Student: Which surface does this nanobody cover on its target, a TOG domain-containing protein of the XMAP215/Dis1/CLASP family?

Target: MAEEVDFNKLPLEERVQHKVWKARVSGYEGCVKHFKTIDDENSNEFSKYVSLLKKFVVDSNAVAQEKGLDAVLTFVECASPTISGRY

Starting nanobody: QVQLVESGGGSVQPGESLRLSCQASGRILGIPTMAWYRQAPGKQRELVARISHSGRIKYGDSAWGRFTISRDNTRNTVYLQMTSLNVEDTAVYYCNGRAVILGDTLEVEDYWGRGTQVTVSS

Here is the predicted structure of the unmutated complex.
């Protein structure tokens, strides 16, 4: 039975880009938790997601889109302004 | 265009309270961080309190134990409840917000209100 694949085994970067919306939700929720654990606001772990953030907030699935927005807001809250690159 | 508008400033006597409000308006996806800063004459602008979208709070040294920051995410509004005011709290209080805006790309920009005067005198 594979209907509830354990998306948590996939890397976060893969989950947030996955074609299955439930995998993207798993990815966004994982990003929220992950970003909050990073002590260094200049960490390369934030830089990995900069190019993906727009897709988070325009997700075609409404539930995923809400979770994507949560992840973006958490990213901006936790990462250095210089990493967000929008000033 | 994003605007931040402060209200609730005024003149009070030492020991009294004031509640400041700041509402963000415009086409905003969200505001990860909202804050209050203040600037007294001849001094540099200093952080009073900052609150994140998720509710994490940091207070500046001047606010310790006397001021409370809160926010209403549904109204994009931040509040500063000030109690036990003293003359050293006299300043212009500025609202600051780091807003996320969807244009051709995602944009994250800091916005500042014009400030509201708080005067504490006997």

Tutor: A largely helical patch: the target's hydrophobic Val57, Leu73 and Val76, bordered by Lys54, Glu77 and Arg86. Numbering runs sequentially along each chain, without an antibody scheme. Every structure here, and every gain, loss or tie, is computed rather than measured.

Student: What happens with Ser54 to Glu in the binder's CDR2, plus Val100 to Leu and Val108 to Ile in CDR3?

Tutor: A predicted loss. Position 54 trades its hydrogen bond with target Glu77 for one with Thr74 and a salt bridge to Lys36. Leu100 moves from target Leu73 to Val72, and Ile108 from Arg86 to Ser84 and Tyr87, keeping Val76. Binder Pro32 and Arg98 also lose packing, but no single change can be blamed.

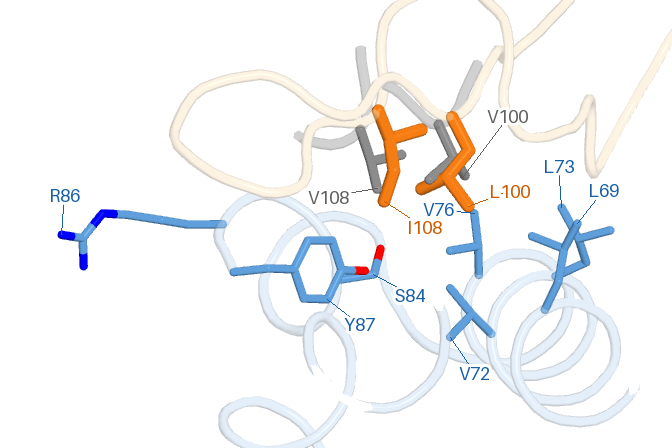
Val108 to Ile and Val100 to Leu near target Val72, Leu73 and Val76, with old side chains gray, new ones orange and target residues blue. The close-ups each come from a single predicted structure, whose polar contacts are dashed; the text counts only contacts that most of the models share.

Student: And Ser54 to Glu alone?

Tutor: Predicted stability is about unchanged, so the parent sequence stays. The salt bridge to target Lys36 may be offset by losing the hydrogen bond to Glu77 and placing a like charge beside it.

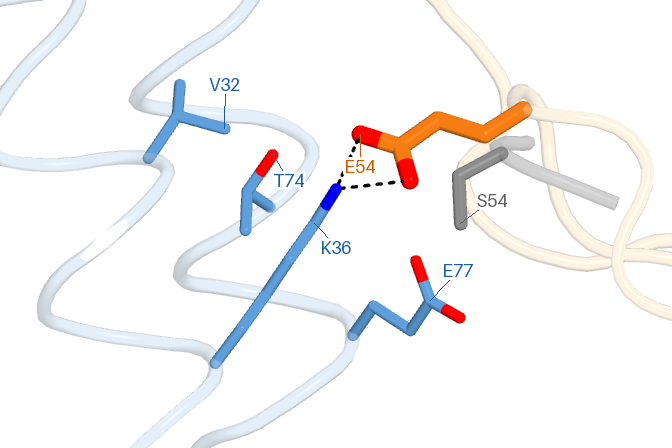
Ser54 to Glu near target Lys36, Thr74 and Glu77.

Student: Gly30 to Tyr in CDR1, with Ser52 to Asn in CDR2?

Tutor: That is predicted to destabilize the complex greatly. Gly30 only grazed target Leu73, while Ser52 hydrogen-bonded to Glu77. No reliable binding arrangement emerges; perhaps the loop cannot accommodate tyrosine, though the pair cannot show that.

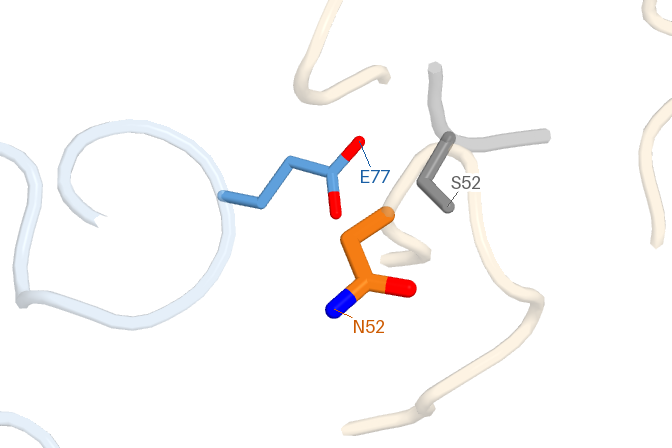
Ser52 to Asn beside target Glu77.

Student: What about Leu29 to Glu in CDR1 and Asp104 to Asn in CDR3?

Tutor: This candidate is a predicted loss. Leu29 rested against target Val57, and Asp104 made a backbone hydrogen bond with Lys54; neither replacement holds a steady contact. The binder shifts, and its Pro32 leaves the target. A charge plausibly suits Val57's hydrophobic surface poorly.

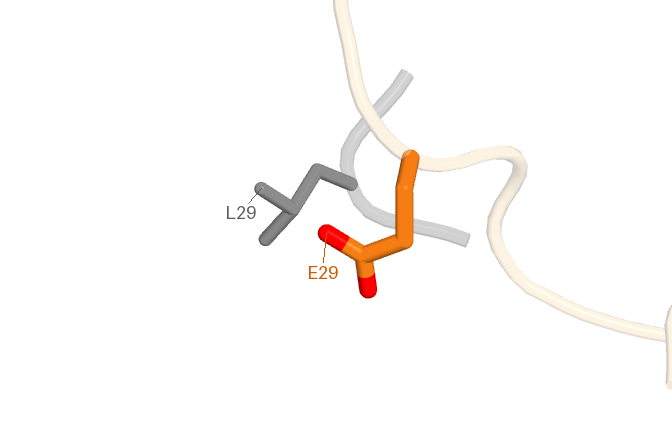
Leu29 to Glu, with the old binder overlaid on the new pose and no target residue near enough to draw.

Student: Thr33 to Ile in CDR1, and Asp110 to Tyr in CDR3?

Tutor: A large predicted loss. Position 33, previously without a steady partner, meets target Val76 and Glu77, while position 110 leaves Tyr87 for Pro81, Ser84 and Gly85. But the binder shifts, pulling its Leu29 off Val57 and its Pro32 off Leu73 and Val76. The new contacts apparently cannot replace that hydrophobic packing.

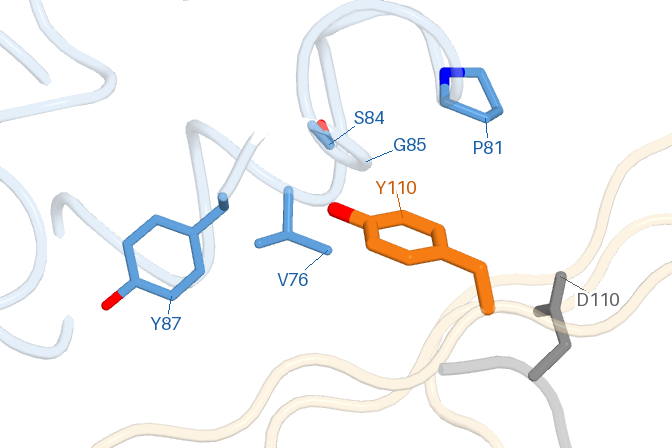
Asp110 to Tyr near target Pro81, Ser84, Gly85 and Tyr87.

Student: How do Arg98 to Glu and Val100 to Ser fare in CDR3?

Tutor: They are predicted to destabilize the complex severely. The old side chains covered target Val76 and Leu73, respectively. The candidate's placement is uncertain, but shorter or more polar replacements would probably shield those residues less well.

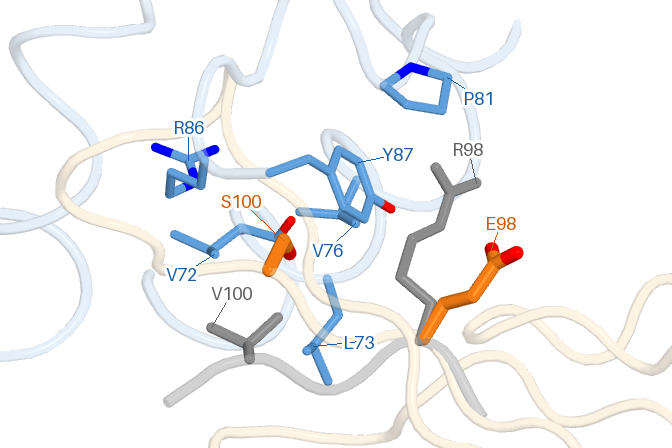
Arg98 to Glu and Val100 to Ser, overlaid on the parent's pose near target Leu73, Val76 and Arg86.

Student: Pro32 to Leu in CDR1, with Glu107 to Trp in CDR3?

Tutor: The predicted loss is large, with no dependable pose. Pro32 nestled against target Leu73, Val76 and Glu77, whereas Glu107 had no steady partner. Leucine may be too bulky there, though tryptophan could also contribute.

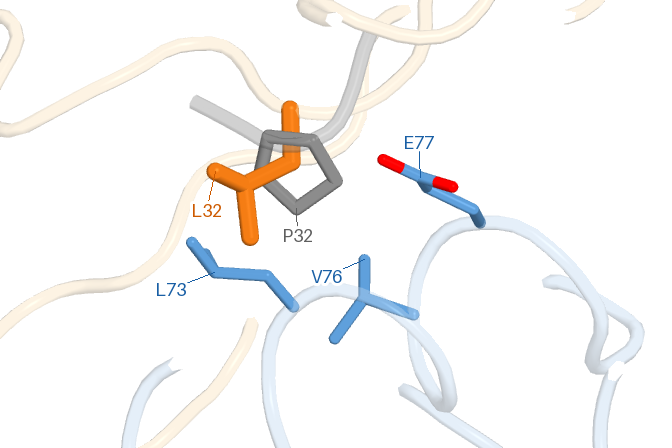
Pro32 to Leu beside target Leu73, Val76 and Glu77.

Student: What does Leu29 to Ala do by itself?

Tutor: It brings a large predicted loss, leaving the binder without a convincing position. Alanine is probably too short to reach target Val57 as leucine did, which suggests this CDR1 contact is an anchor.

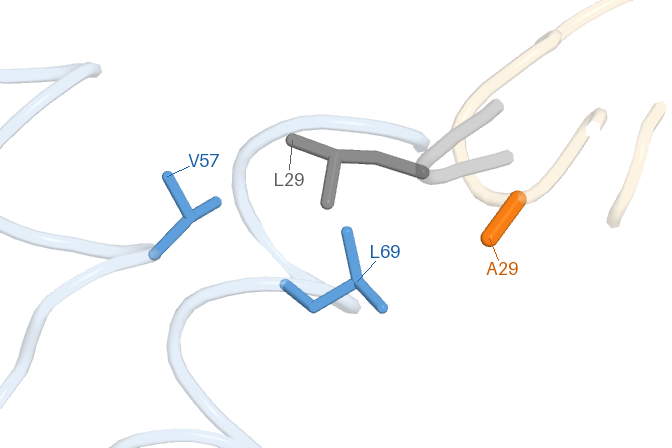
Leu29 to Ala, overlaid on the parent's pose near target Val57 and Leu69.

Student: Ser52 to Asn, Arg98 to Thr and Val108 to Ile together?

Tutor: They are predicted to stabilize the complex, and this becomes the parent sequence. Asn52 still touches target Glu77, without serine's hydrogen bond. Position 98 exchanges packing on Val76 for packing and a hydrogen bond with Arg86, and removing a positive charge near that arginine may help. Ile108 keeps Val76 and Arg86, and binder Leu102 gains Val58. The credit belongs to the set.

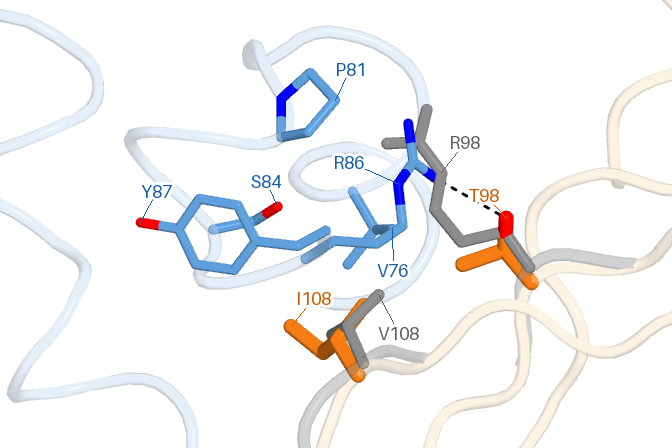
Val108 to Ile and Arg98 to Thr near target Val76, Arg86 and Tyr87.

Student: Next, Gly103 to Trp in CDR3?

Tutor: A predicted loss. Glycine just brushed target Lys54; tryptophan finds no steady partner, and neighboring binder Leu102 loses Val58. The loop may need glycine's flexibility.

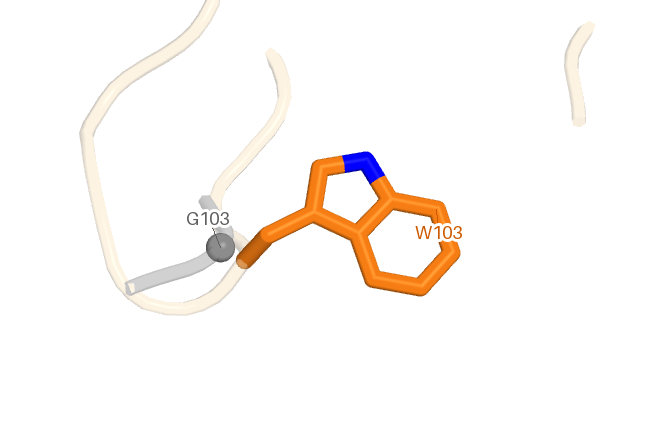
Gly103 to Trp, with no target residue near enough to draw.

Student: Ile31 to Arg and Pro32 to Arg in CDR1, plus Asn52 to Ile?

Tutor: Predicted stability drops sharply, and no trustworthy pose remains. Ile31 skimmed target Leu73, Pro32 lay against Leu73 and Val76, and Asn52 against Glu77. Long, charged arginines seem ill suited to that hydrophobic patch, and isoleucine offers Glu77 no polar partner.

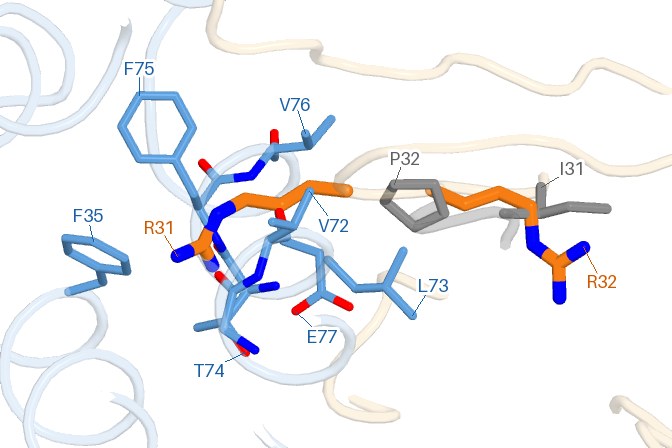
Pro32 to Arg and Ile31 to Arg, overlaid on the parent's pose near target Leu73, Val76 and Glu77.

Student: And Val100 to Gly?

Tutor: This alone is predicted to destabilize the complex greatly, leaving its arrangement unresolved. Glycine removes the side chain that covered target Leu73 and may also loosen CDR3.

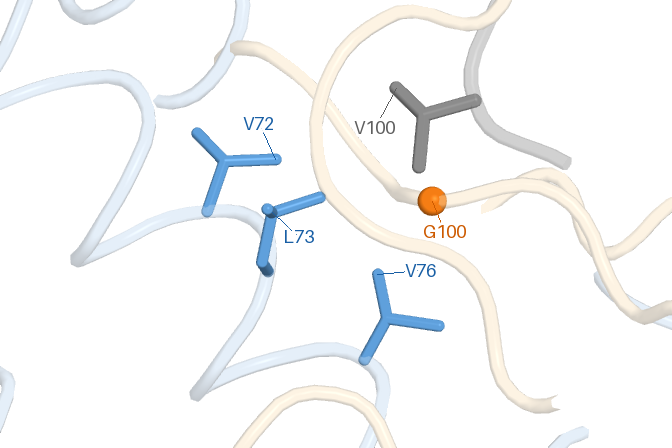
Val100 to Gly, overlaid on the parent's pose near target Val72, Leu73 and Val76.

Student: Asn52 to Pro with Asp104 to Trp?

Tutor: The result is a predicted loss. Position 52 still meets target Glu77, and position 104 retains its backbone hydrogen bond with Lys54, so the contacts do not explain it.

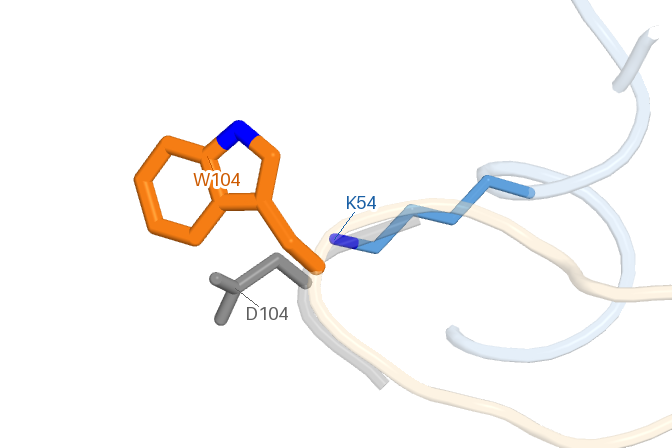
Asp104 to Trp beside target Lys54.

Student: What about Ser54 to Glu on the current parent sequence?

Tutor: Here it is a predicted gain, and it is carried forward. Glu54 forms a salt bridge to target Lys36, while binder Pro32 regains Glu77 and Asn52 hydrogen-bonds to it. Ser54 was by now only grazing Glu77, so unlike before, there is probably little to give up.

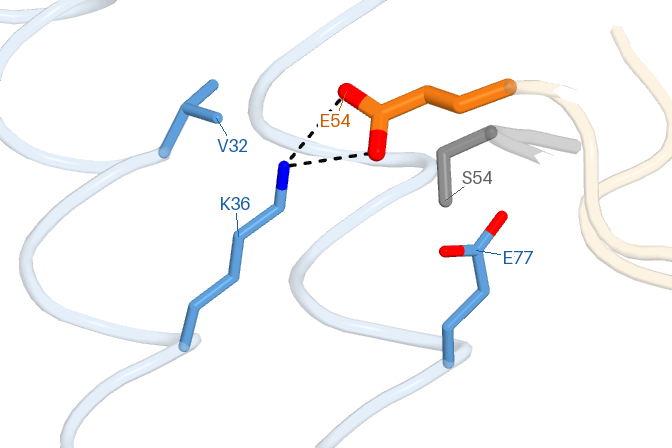
Ser54 to Glu near target Val32, Lys36 and Glu77.

Student: Pro32 to Ala with Val100 to Leu?

Tutor: The pair is predicted to stabilize the complex, giving a new parent sequence. Ala32 releases target Leu73 but keeps Val76 and Glu77, while Leu100 spans Val72 and Leu73. Binder Thr33 gains a backbone hydrogen bond with Glu77 as Asn52 loses its own bond there. The smaller and larger side chains may complement each other, since Leu100 earlier appeared in a losing candidate that retained proline.

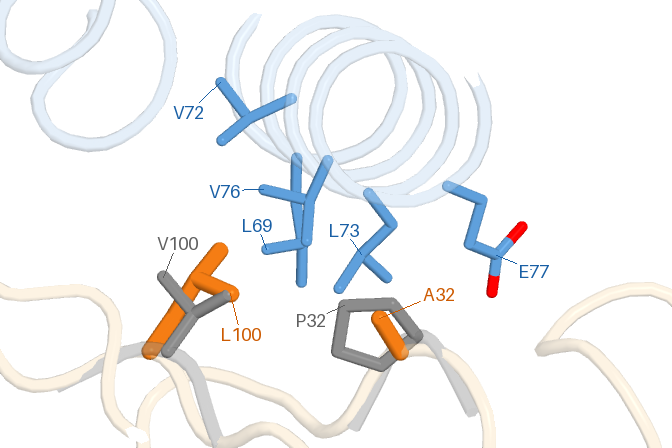
Pro32 to Ala and Val100 to Leu near target Val72, Leu73, Val76 and Glu77.

Student: Leu29 to Ile, Ala32 to Asp and Asn52 to Gln?

Tutor: A large predicted loss, without a credible pose. Leu29 met target Val57, Ala32 met Val76 and Glu77, and Asn52 met Glu77. Aspartate could repel Glu77, although isoleucine's branching or glutamine's length might also fit poorly.

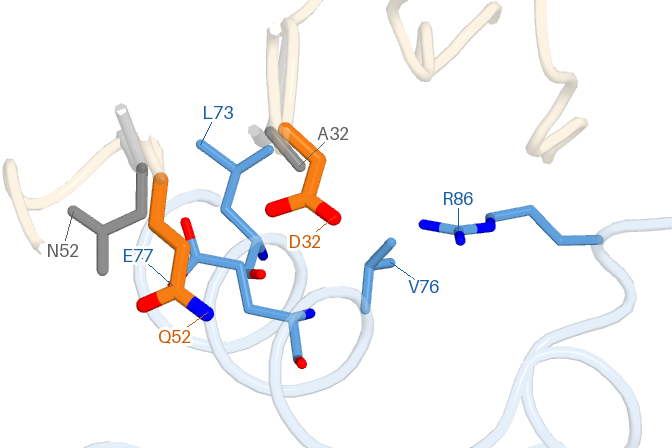
Ala32 to Asp and Asn52 to Gln near target Leu73, Val76 and Glu77.

Student: Which design comes out best overall?

Tutor: The one carrying Ala32, Asn52, Glu54, Thr98, Leu100 and Ile108. It shows a large predicted gain over the start, with a confidently modelled interface.

Final nanobody: QVQLVESGGGSVQPGESLRLSCQASGRILGIATMAWYRQAPGKQRELVARINHEGRIKYGDSAWGRFTISRDNTRNTVYLQMTSLNVEDTAVYYCNGTALILGDTLEIEDYWGRGTQVTVSS

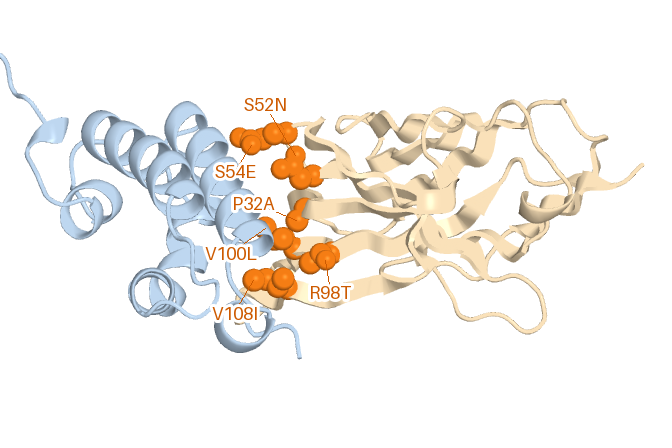
The final complex, with the target pale blue, the binder pale orange and side chains that differ from the start as orange spheres.

Student: So what does this target want from a binder?

Tutor: The predictions favor hydrophobic cover for its helices: binder Leu29 on target Val57, Leu100 on Val72 and Leu73, Ile108 on Val76, and Leu102 and Leu106 around Lys54, with a small residue at binder position 32.

Around that core, they favor matched polar partners: binder Thr33's backbone bond and His53 with target Glu77, Asp104's backbone bond with Lys54, Thr98 and Asp110 with Arg86, and, in the right sequence context, Glu54 with Lys36.

They disfavor trimming binder positions 29 or 100 and replacing Gly103 with something bulky. Less certainly, since those changes came in groups, they argue against bulk or charge at position 32, and against new contacts that pull CDR1 off the hydrophobic patch.